# A nanobody against a DUF4649 domain

A largely helical protein surface that mixes nonpolar side chains with amides and acids poses an awkward chemical problem. A binder has to cover the nonpolar parts while offering a partner to the polar groups it takes out of water. Here the surface belonged to a DUF4649 domain-containing protein from Lactobacillales, and the binder was a nanobody. All structures and binding effects were computed rather than measured, and may be mistaken.

Target sequence: MLEIHYSIGDSNEQVKTYEKASDFVAAQYKEVPDLQDNYRVIKALIDGKEVQLEESSIGGLFTYLNTK

Starting nanobody: EVQLVESGGGLVQPGGSLTLSCAASGFTFSIPVEAWYRQAPGKKRELVAGINGGGLRFYMDSVKGRFTISRDNAKNSVYLQMNSLRAEDTAVYYCAAGYSVRKRSIDYWGQGTLVTVSS

The predicted pose of the binder on its target:
């Protein structure tokens, strides 16, 4: 399970979950992606374990998953 | 010159199966992202399935459990196994390749192969 804690600018923290990380990847290839690349990632967890991102954004999470 | 050539399209009954192939040539590097897209008449081209640089396979919701993407690096080929086909799967299917691991952009497209699912 991928769990993404993110914010839009300085807004309140929001949470989006996916059954698998591949579901997030597919969702970002939609005409209107589920989450915009510039949203800030507060933390992301895969199967309950926090991942370390070089870039703390949705775009950075996508790149992380695209290069593992 | 980079080329992607699709094959395997055709007419099939609902519930049937097809395997699409995409032969890649002219690349001087490993392709980070390879994918299948489709376009039905009157609709925009949409992702079907992909394999990214980390080997992660991803699928649009409507094809999960029915379609399987695979890659044979020795043959520079990507395959799409389509099972349990439905009328709404009727489309021109395109092989696609992208350079960027950071962007969702596609840099190369094949010519397309037609899949028709009809009684």
């Amino acid at each position: 399970m991928l769990e993404i804690h993110y914010s839009i600018g300085d807004s309140n923290e929001q949470v989006k979950t996916y059954e698998k990380a591949s579901d997030f990847v597919a969702a970002q290839y939609k005409e209107v992606p589920d989450l915009q690349d510039n949203y800030r990632v507060i933390k992301a967890l895969i199967d309950g374990k926090e991942v370390q991102l070089e870039e703390s954004s949705i775009g950075g999470l996508f790149t992380y998953l695209n290069t593992k | 010159e980079v080329q992607l050539v699709e094959s395997g399209g055709g007419l099939v009954q609902p519930g049937g199966s097809l395997t699409l192939s995409c032969a890649a040539s002219g690349f001087t590097f490993s392709i980070p992202v390879e994918a299948w897209y489709r376009q039905a008449p009157g609709k925009k081209r949409e992702l079907v399935a992909g394999i990214n640089g980390g080997g992660l396979r991803f699928y649009m919701d409507s094809v999960k459990g029915r379609f399987t993407i695979s890659r044979d690096n020795a043959k520079n080929s990507v395959y799409l196994q389509m099972n349990s086909l439905r009328a709404e799967d009727t489309a021109v299917y395109y092989c696609a390749a992208g350079y960027s691991v950071r962007k969702r952009s596609i840099d190369y497209w094949g010519q397309g192969t037609l899949v028709t699912v009809s009684s």

Numbering is sequential along each chain, not by an antibody scheme, and residues are the nanobody's unless labelled as the target's. Each design was compared with its parent, the best design up to that point.

## CDR2 and CDR3 against the helices

F58->N, in CDR2, was predicted to destabilize the complex severely. The phenylalanine had lain against target S22, V25, A26 and Y29, and with asparagine no reliable binding arrangement emerged. A small polar amide probably could not replace a broad ring on this mostly nonpolar patch.

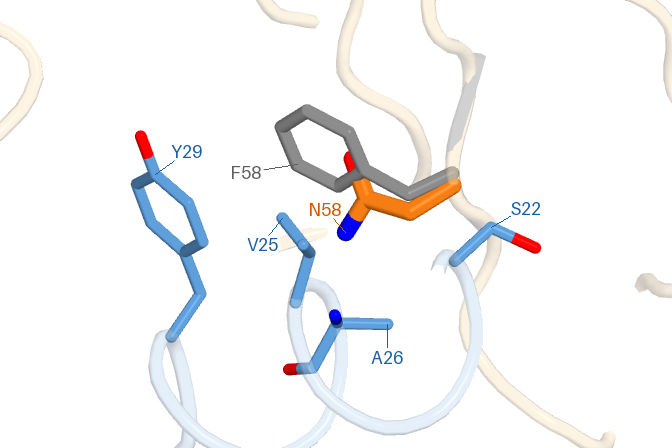
F58->N laid onto the parent's pose, with the old side chain gray, the new one orange, and target S22, V25, A26 and Y29 blue. These views use one predicted model apiece and draw its polar contacts as dashes; the description keeps to bonds found in a majority of the models.

In CDR3, R104->I ranked far lower. Arginine had touched target Q28, Y29 and F62, hydrogen-bonded to the target's Q28 backbone and formed a salt bridge with target D37. The mutant could not be placed with confidence, perhaps because isoleucine lacks both reach and charge.

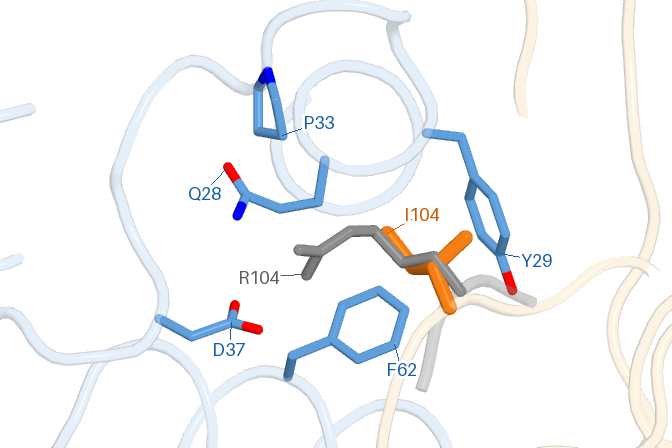
R104->I with target Q28, Y29, D37 and F62.

Computed binding went up with L56->M, in CDR2, and this design became the parent. Methionine kept leucine's contacts with target S22 and V25 and also reached target A21 and L65. The longer, flexible chain apparently gained enough to outweigh a lost backbone hydrogen bond between G54 and target N66.

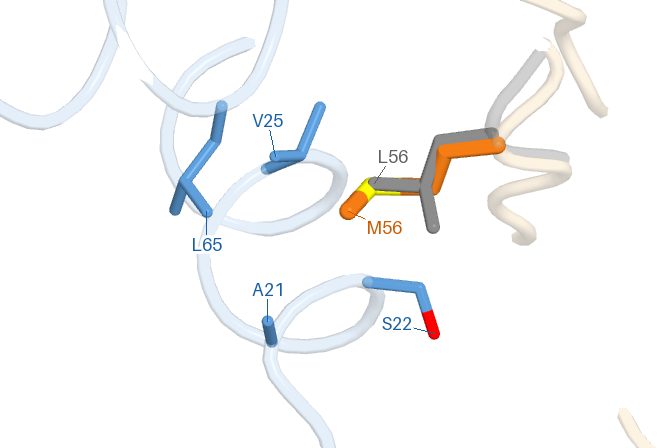
L56->M with target A21, S22, V25 and L65.

## The basic residues of CDR3

R102->S left computed binding about the same and was not kept. Both side chains rested against target T63. In this parent, arginine lacked the salt bridge to target E55 seen in the starting model, so there may have been little to lose.

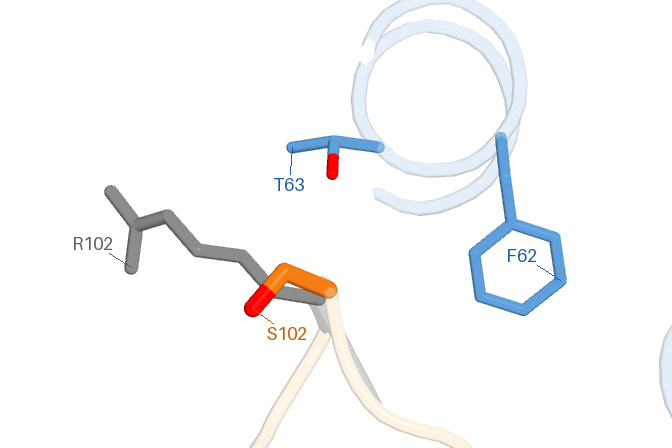
R102->S with target F62 and T63.

K103->S was predicted to strengthen binding greatly and was carried forward. Lysine and serine each only grazed target F62, so their own contacts did not explain the gain. Nearby, V101 now packed against target N66, and R102 paired with target E55 in the new parent. Serine may have let the loop settle differently.

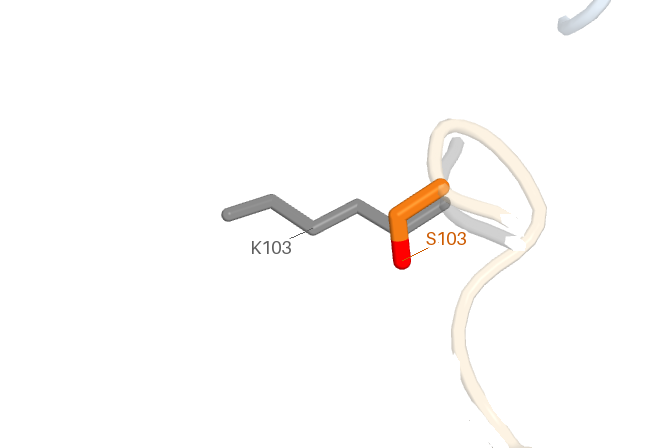
K103->S, with no target residue close enough to draw.

The predicted effect of R102->M was strongly negative. Methionine preserved the contact with target G59 but, being uncharged, lost the salt bridge to target E55. The hydrogen bond from the V101 backbone to target N66 also disappeared.

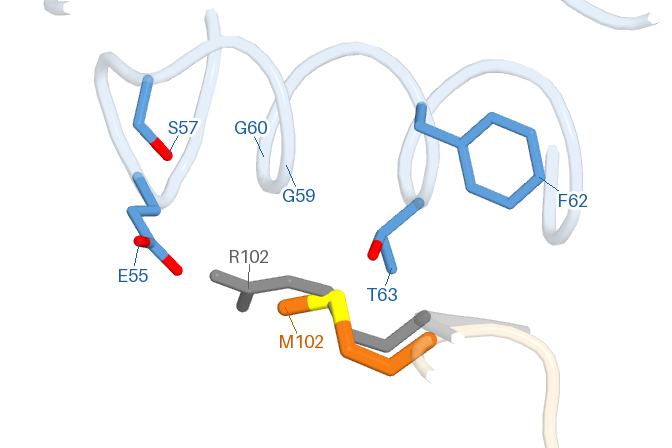
R102->M with target E55, G59, F62 and T63.

## Nonpolar and charged contacts of the loops

M56->Y ranked far lower. Methionine had fitted among target A21, S22, V25 and L65, whereas tyrosine gave no dependable model of the complex. Its rigid ring was probably too bulky for that space.

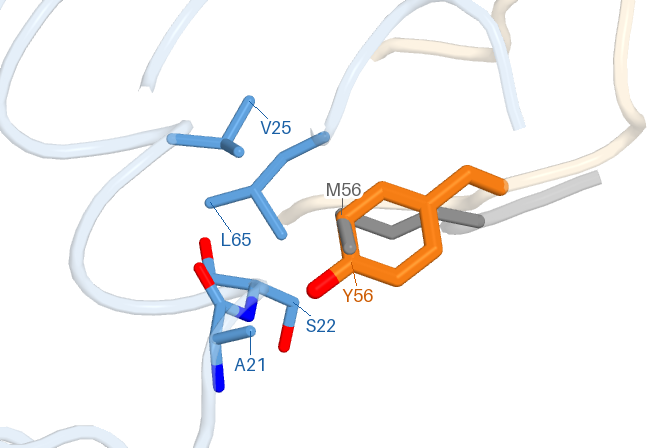
M56->Y with target A21, S22, V25 and L65.

R102->S, now made alongside S103, sent computed binding sharply down. Serine gave up the salt bridge to target E55 and the contact with target G59, and merely brushed target F62 and T63. The same mutation had been neutral earlier, which suggests that arginine mattered once its charge had a partner.

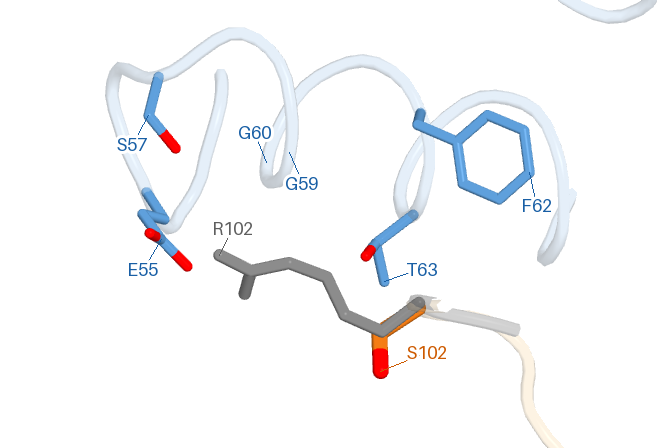
R102->S with target E55, G59, F62 and T63.

The reversion M56->L was predicted to weaken binding. Leucine restored the backbone hydrogen bond between G54 and target N66 but no longer reached target A21 or L65. Again, wider packing seemed worth more than that bond.

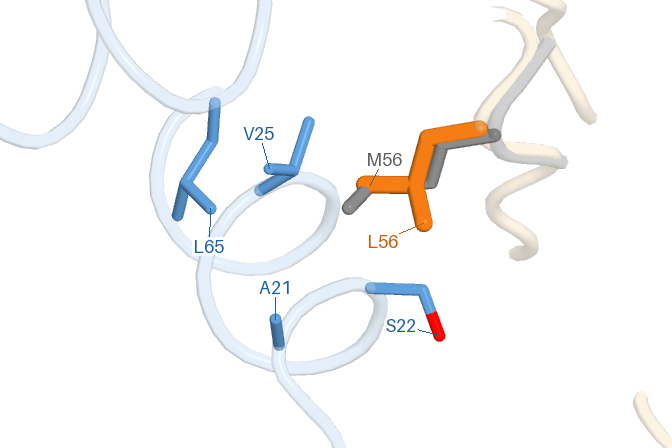
M56->L with target A21, S22, V25 and L65.

## Around target N66 and Y29

N52->S, in CDR2, had a large negative predicted effect. Asparagine had hydrogen-bonded to target N66 and to the backbone of target L65. Serine still touched target N66 but made neither bond, probably because its hydroxyl could not reach as far as the amide.

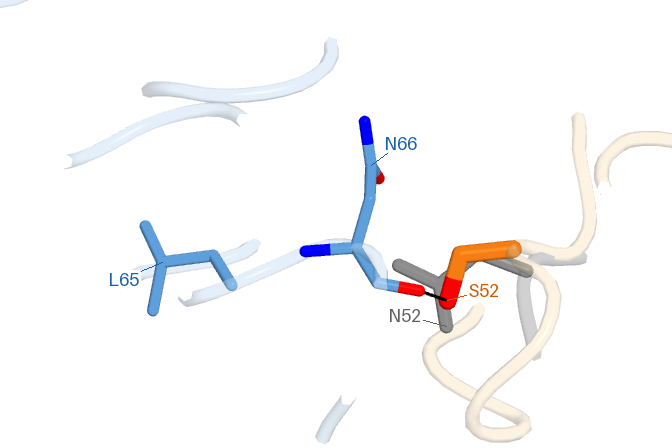
N52->S with target L65 and N66.

Computed binding fell steeply with R104->F. Phenylalanine lay against target Y29, K30 and E31 and bonded to target Q28 backbone to backbone, but lost target F62 and the salt bridge to target D37. G53 and V101 also lost their hold on target N66, for which a new V101 backbone bond to target T63 apparently did not compensate.

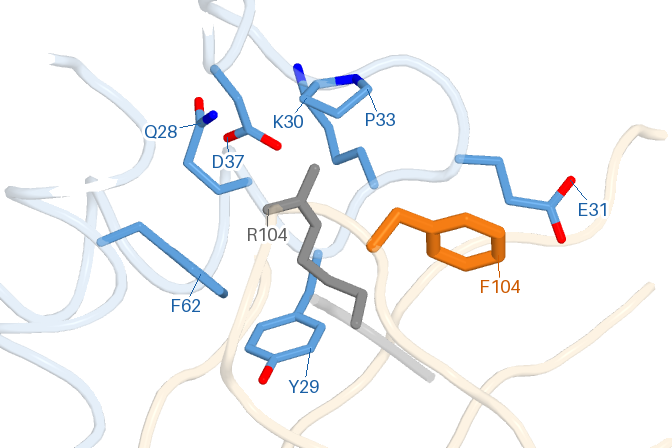
R104->F with target Q28, Y29, K30, E31, D37 and F62.

Y59->W, in CDR2, was predicted to destabilize the complex markedly. Either ring only skimmed target A26. V101 stopped packing against target N66, but the contacts at the mutated position did not account for so large an effect.

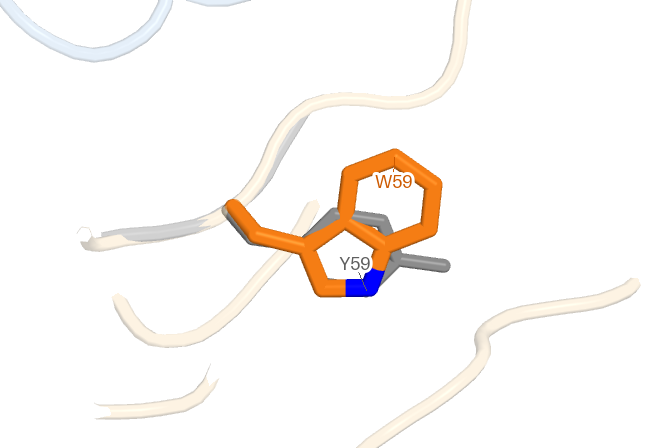
Y59->W, with no target residue near enough to show.

The R104->Y design ranked far below the parent. Tyrosine made no lasting contact with the target, leaving arginine's packing, hydrogen bond and salt bridge unreplaced. As with phenylalanine, a ring seemed a poor substitute for a flexible chain with a charged tip.

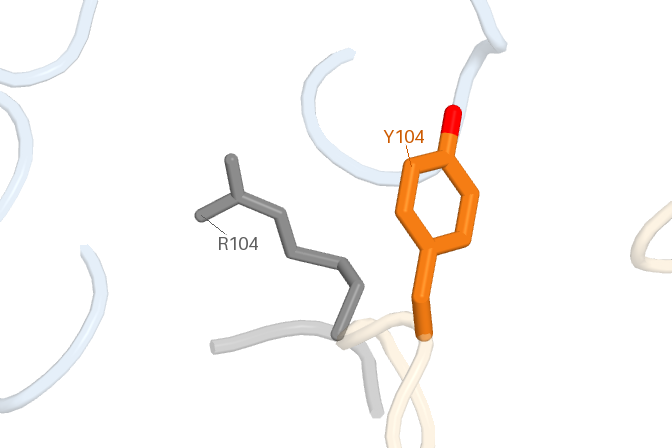
R104->Y, with the parent laid onto the new pose and no target residue close enough to draw.

For G53->Y, in CDR2, the predicted effect was negative. Glycine's backbone hydrogen bond to target N66 gave way to glancing contacts with target N66 and T67, and V101 no longer packed against target N66. The bond may have depended on a backbone shape that glycine adopts more easily.

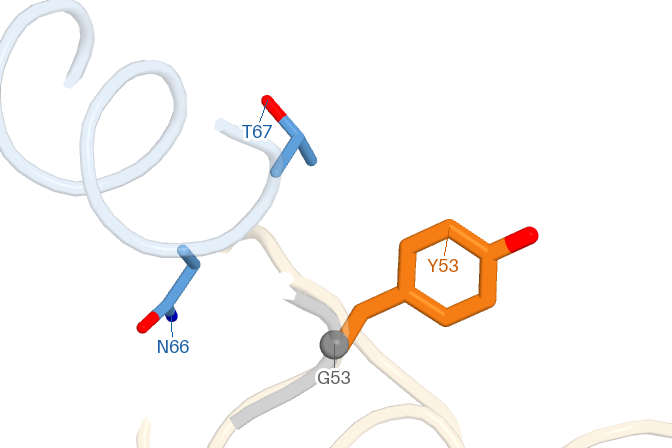
G53->Y with target N66 and T67.

## The CDR1 edge and neighbouring CDR3

V33->I, in CDR1, was predicted to stabilize the complex, and this design became the parent. Both residues made only marginal contact with target Y29 and N66, so the contacts offered no explanation. The extra carbon may have improved packing beneath the loops.

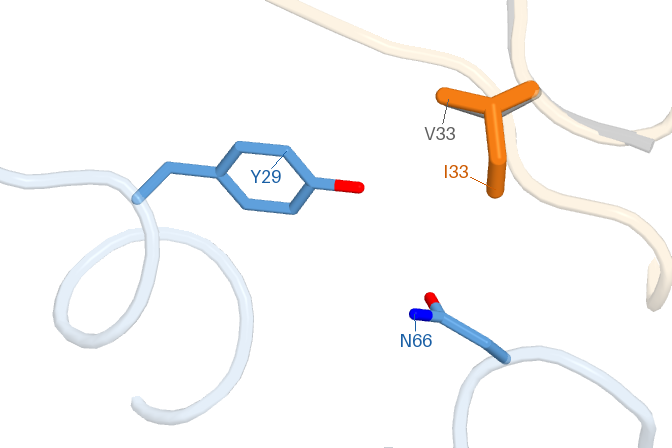
V33->I with target Y29 and N66.

With R102->I, computed binding went far down. In this parent, arginine formed salt bridges with target D37 and E55 and lay against target G59, while isoleucine scarcely reached target T63. V101 gained contact with target F62 but lost its backbone bond to target N66. The missing charge was again the likely cause.

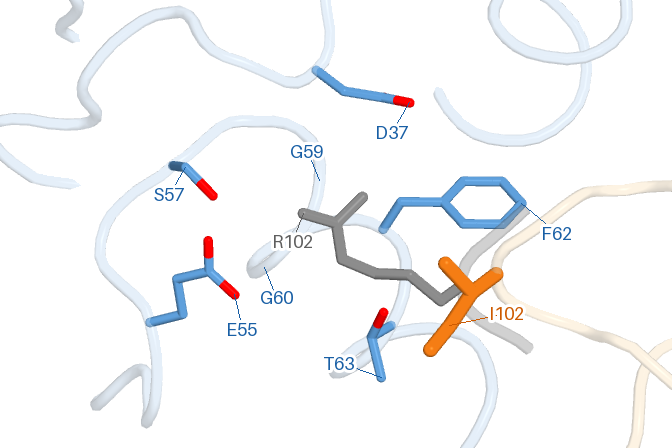
R102->I with target D37, E55, G59 and T63.

R104->P ranked lower. Proline retained the packing against target Q28, Y29 and F62, but not the hydrogen bond or salt bridge. Elsewhere, framework L47 gained contact with target A26, and R102 lost target G59. The preserved packing may explain why the penalty was milder than for the other replacements of R104, though those had different parents.

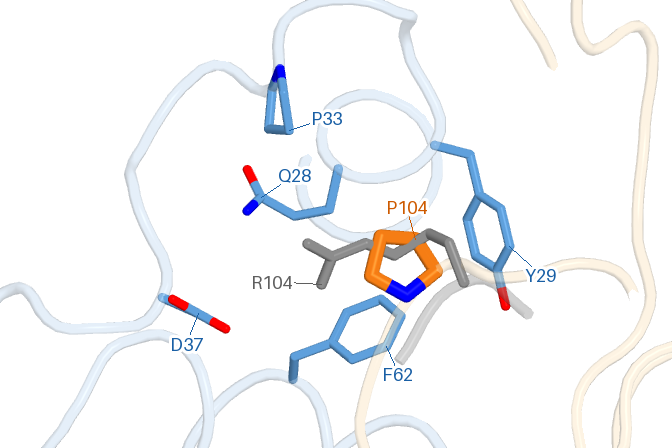
R104->P with target Q28, Y29, D37 and F62.

P32->K, in CDR1, was predicted to weaken binding greatly. Neither residue held a steady contact with the target, yet the interface shifted. I33, M60 and V101 gained packing against target Y29, A26 and F62 respectively, while M56 lost target L65, and G53 and V101 lost their backbone bonds to target N66. Proline's rigidity may have helped position the neighbouring loops.

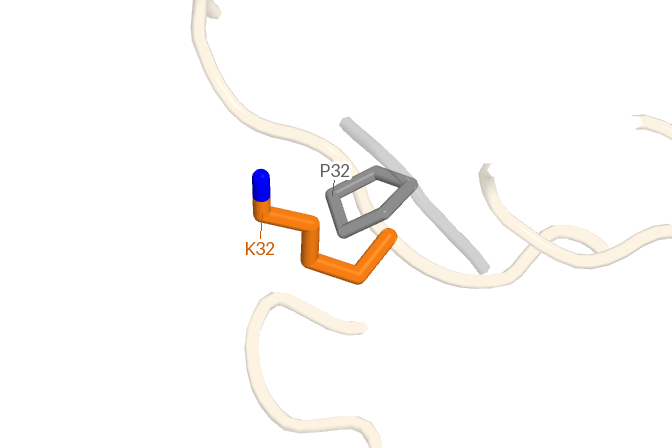
P32->K, with no target residue near enough to show.

## The whole interface

The best design carried V33->I, L56->M and K103->S. It ranked far higher than the starting nanobody, and its interface was predicted with confidence.

Final nanobody: EVQLVESGGGLVQPGGSLTLSCAASGFTFSIPIEAWYRQAPGKKRELVAGINGGGMRFYMDSVKGRFTISRDNAKNSVYLQMNSLRAEDTAVYYCAAGYSVRSRSIDYWGQGTLVTVSS

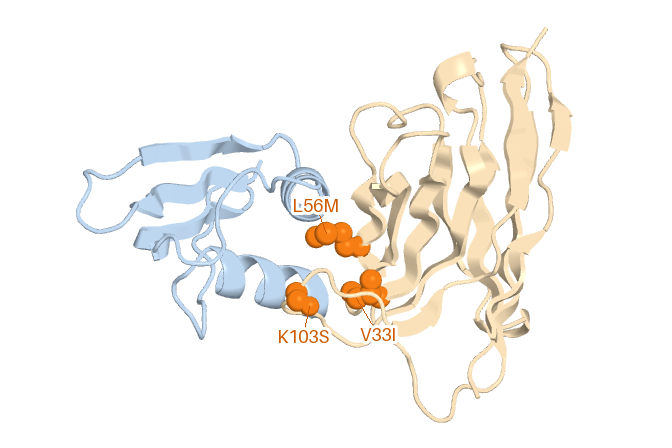
The final complex, with the target pale blue, the nanobody pale orange and the side chains that differ from the start as orange spheres.

The predictions favored a binder that covered the nonpolar patch around target V25 and Y29 with an aromatic ring at 58 and a flexible methionine at 56. They also favored N52 and G53, which joined the V101 backbone in hydrogen bonding to target N66, and arginines at 102 and 104 facing target E55 and D37. Framework K44 and K64 paired with target E31 and D23, and L47 touched target Y29, although these positions were not varied. At the margins, isoleucine was preferred to valine at 33, and serine to lysine at 103.

The changes to avoid, on these predictions, were aromatic rings at 53, 56 or 104, a small polar residue at 58, a shorter side chain at 52, and the removal of an arginine engaged in a salt bridge. Lysine at 32 and tryptophan at 59 were also strongly disfavored, so a position with little target contact was not necessarily free to change.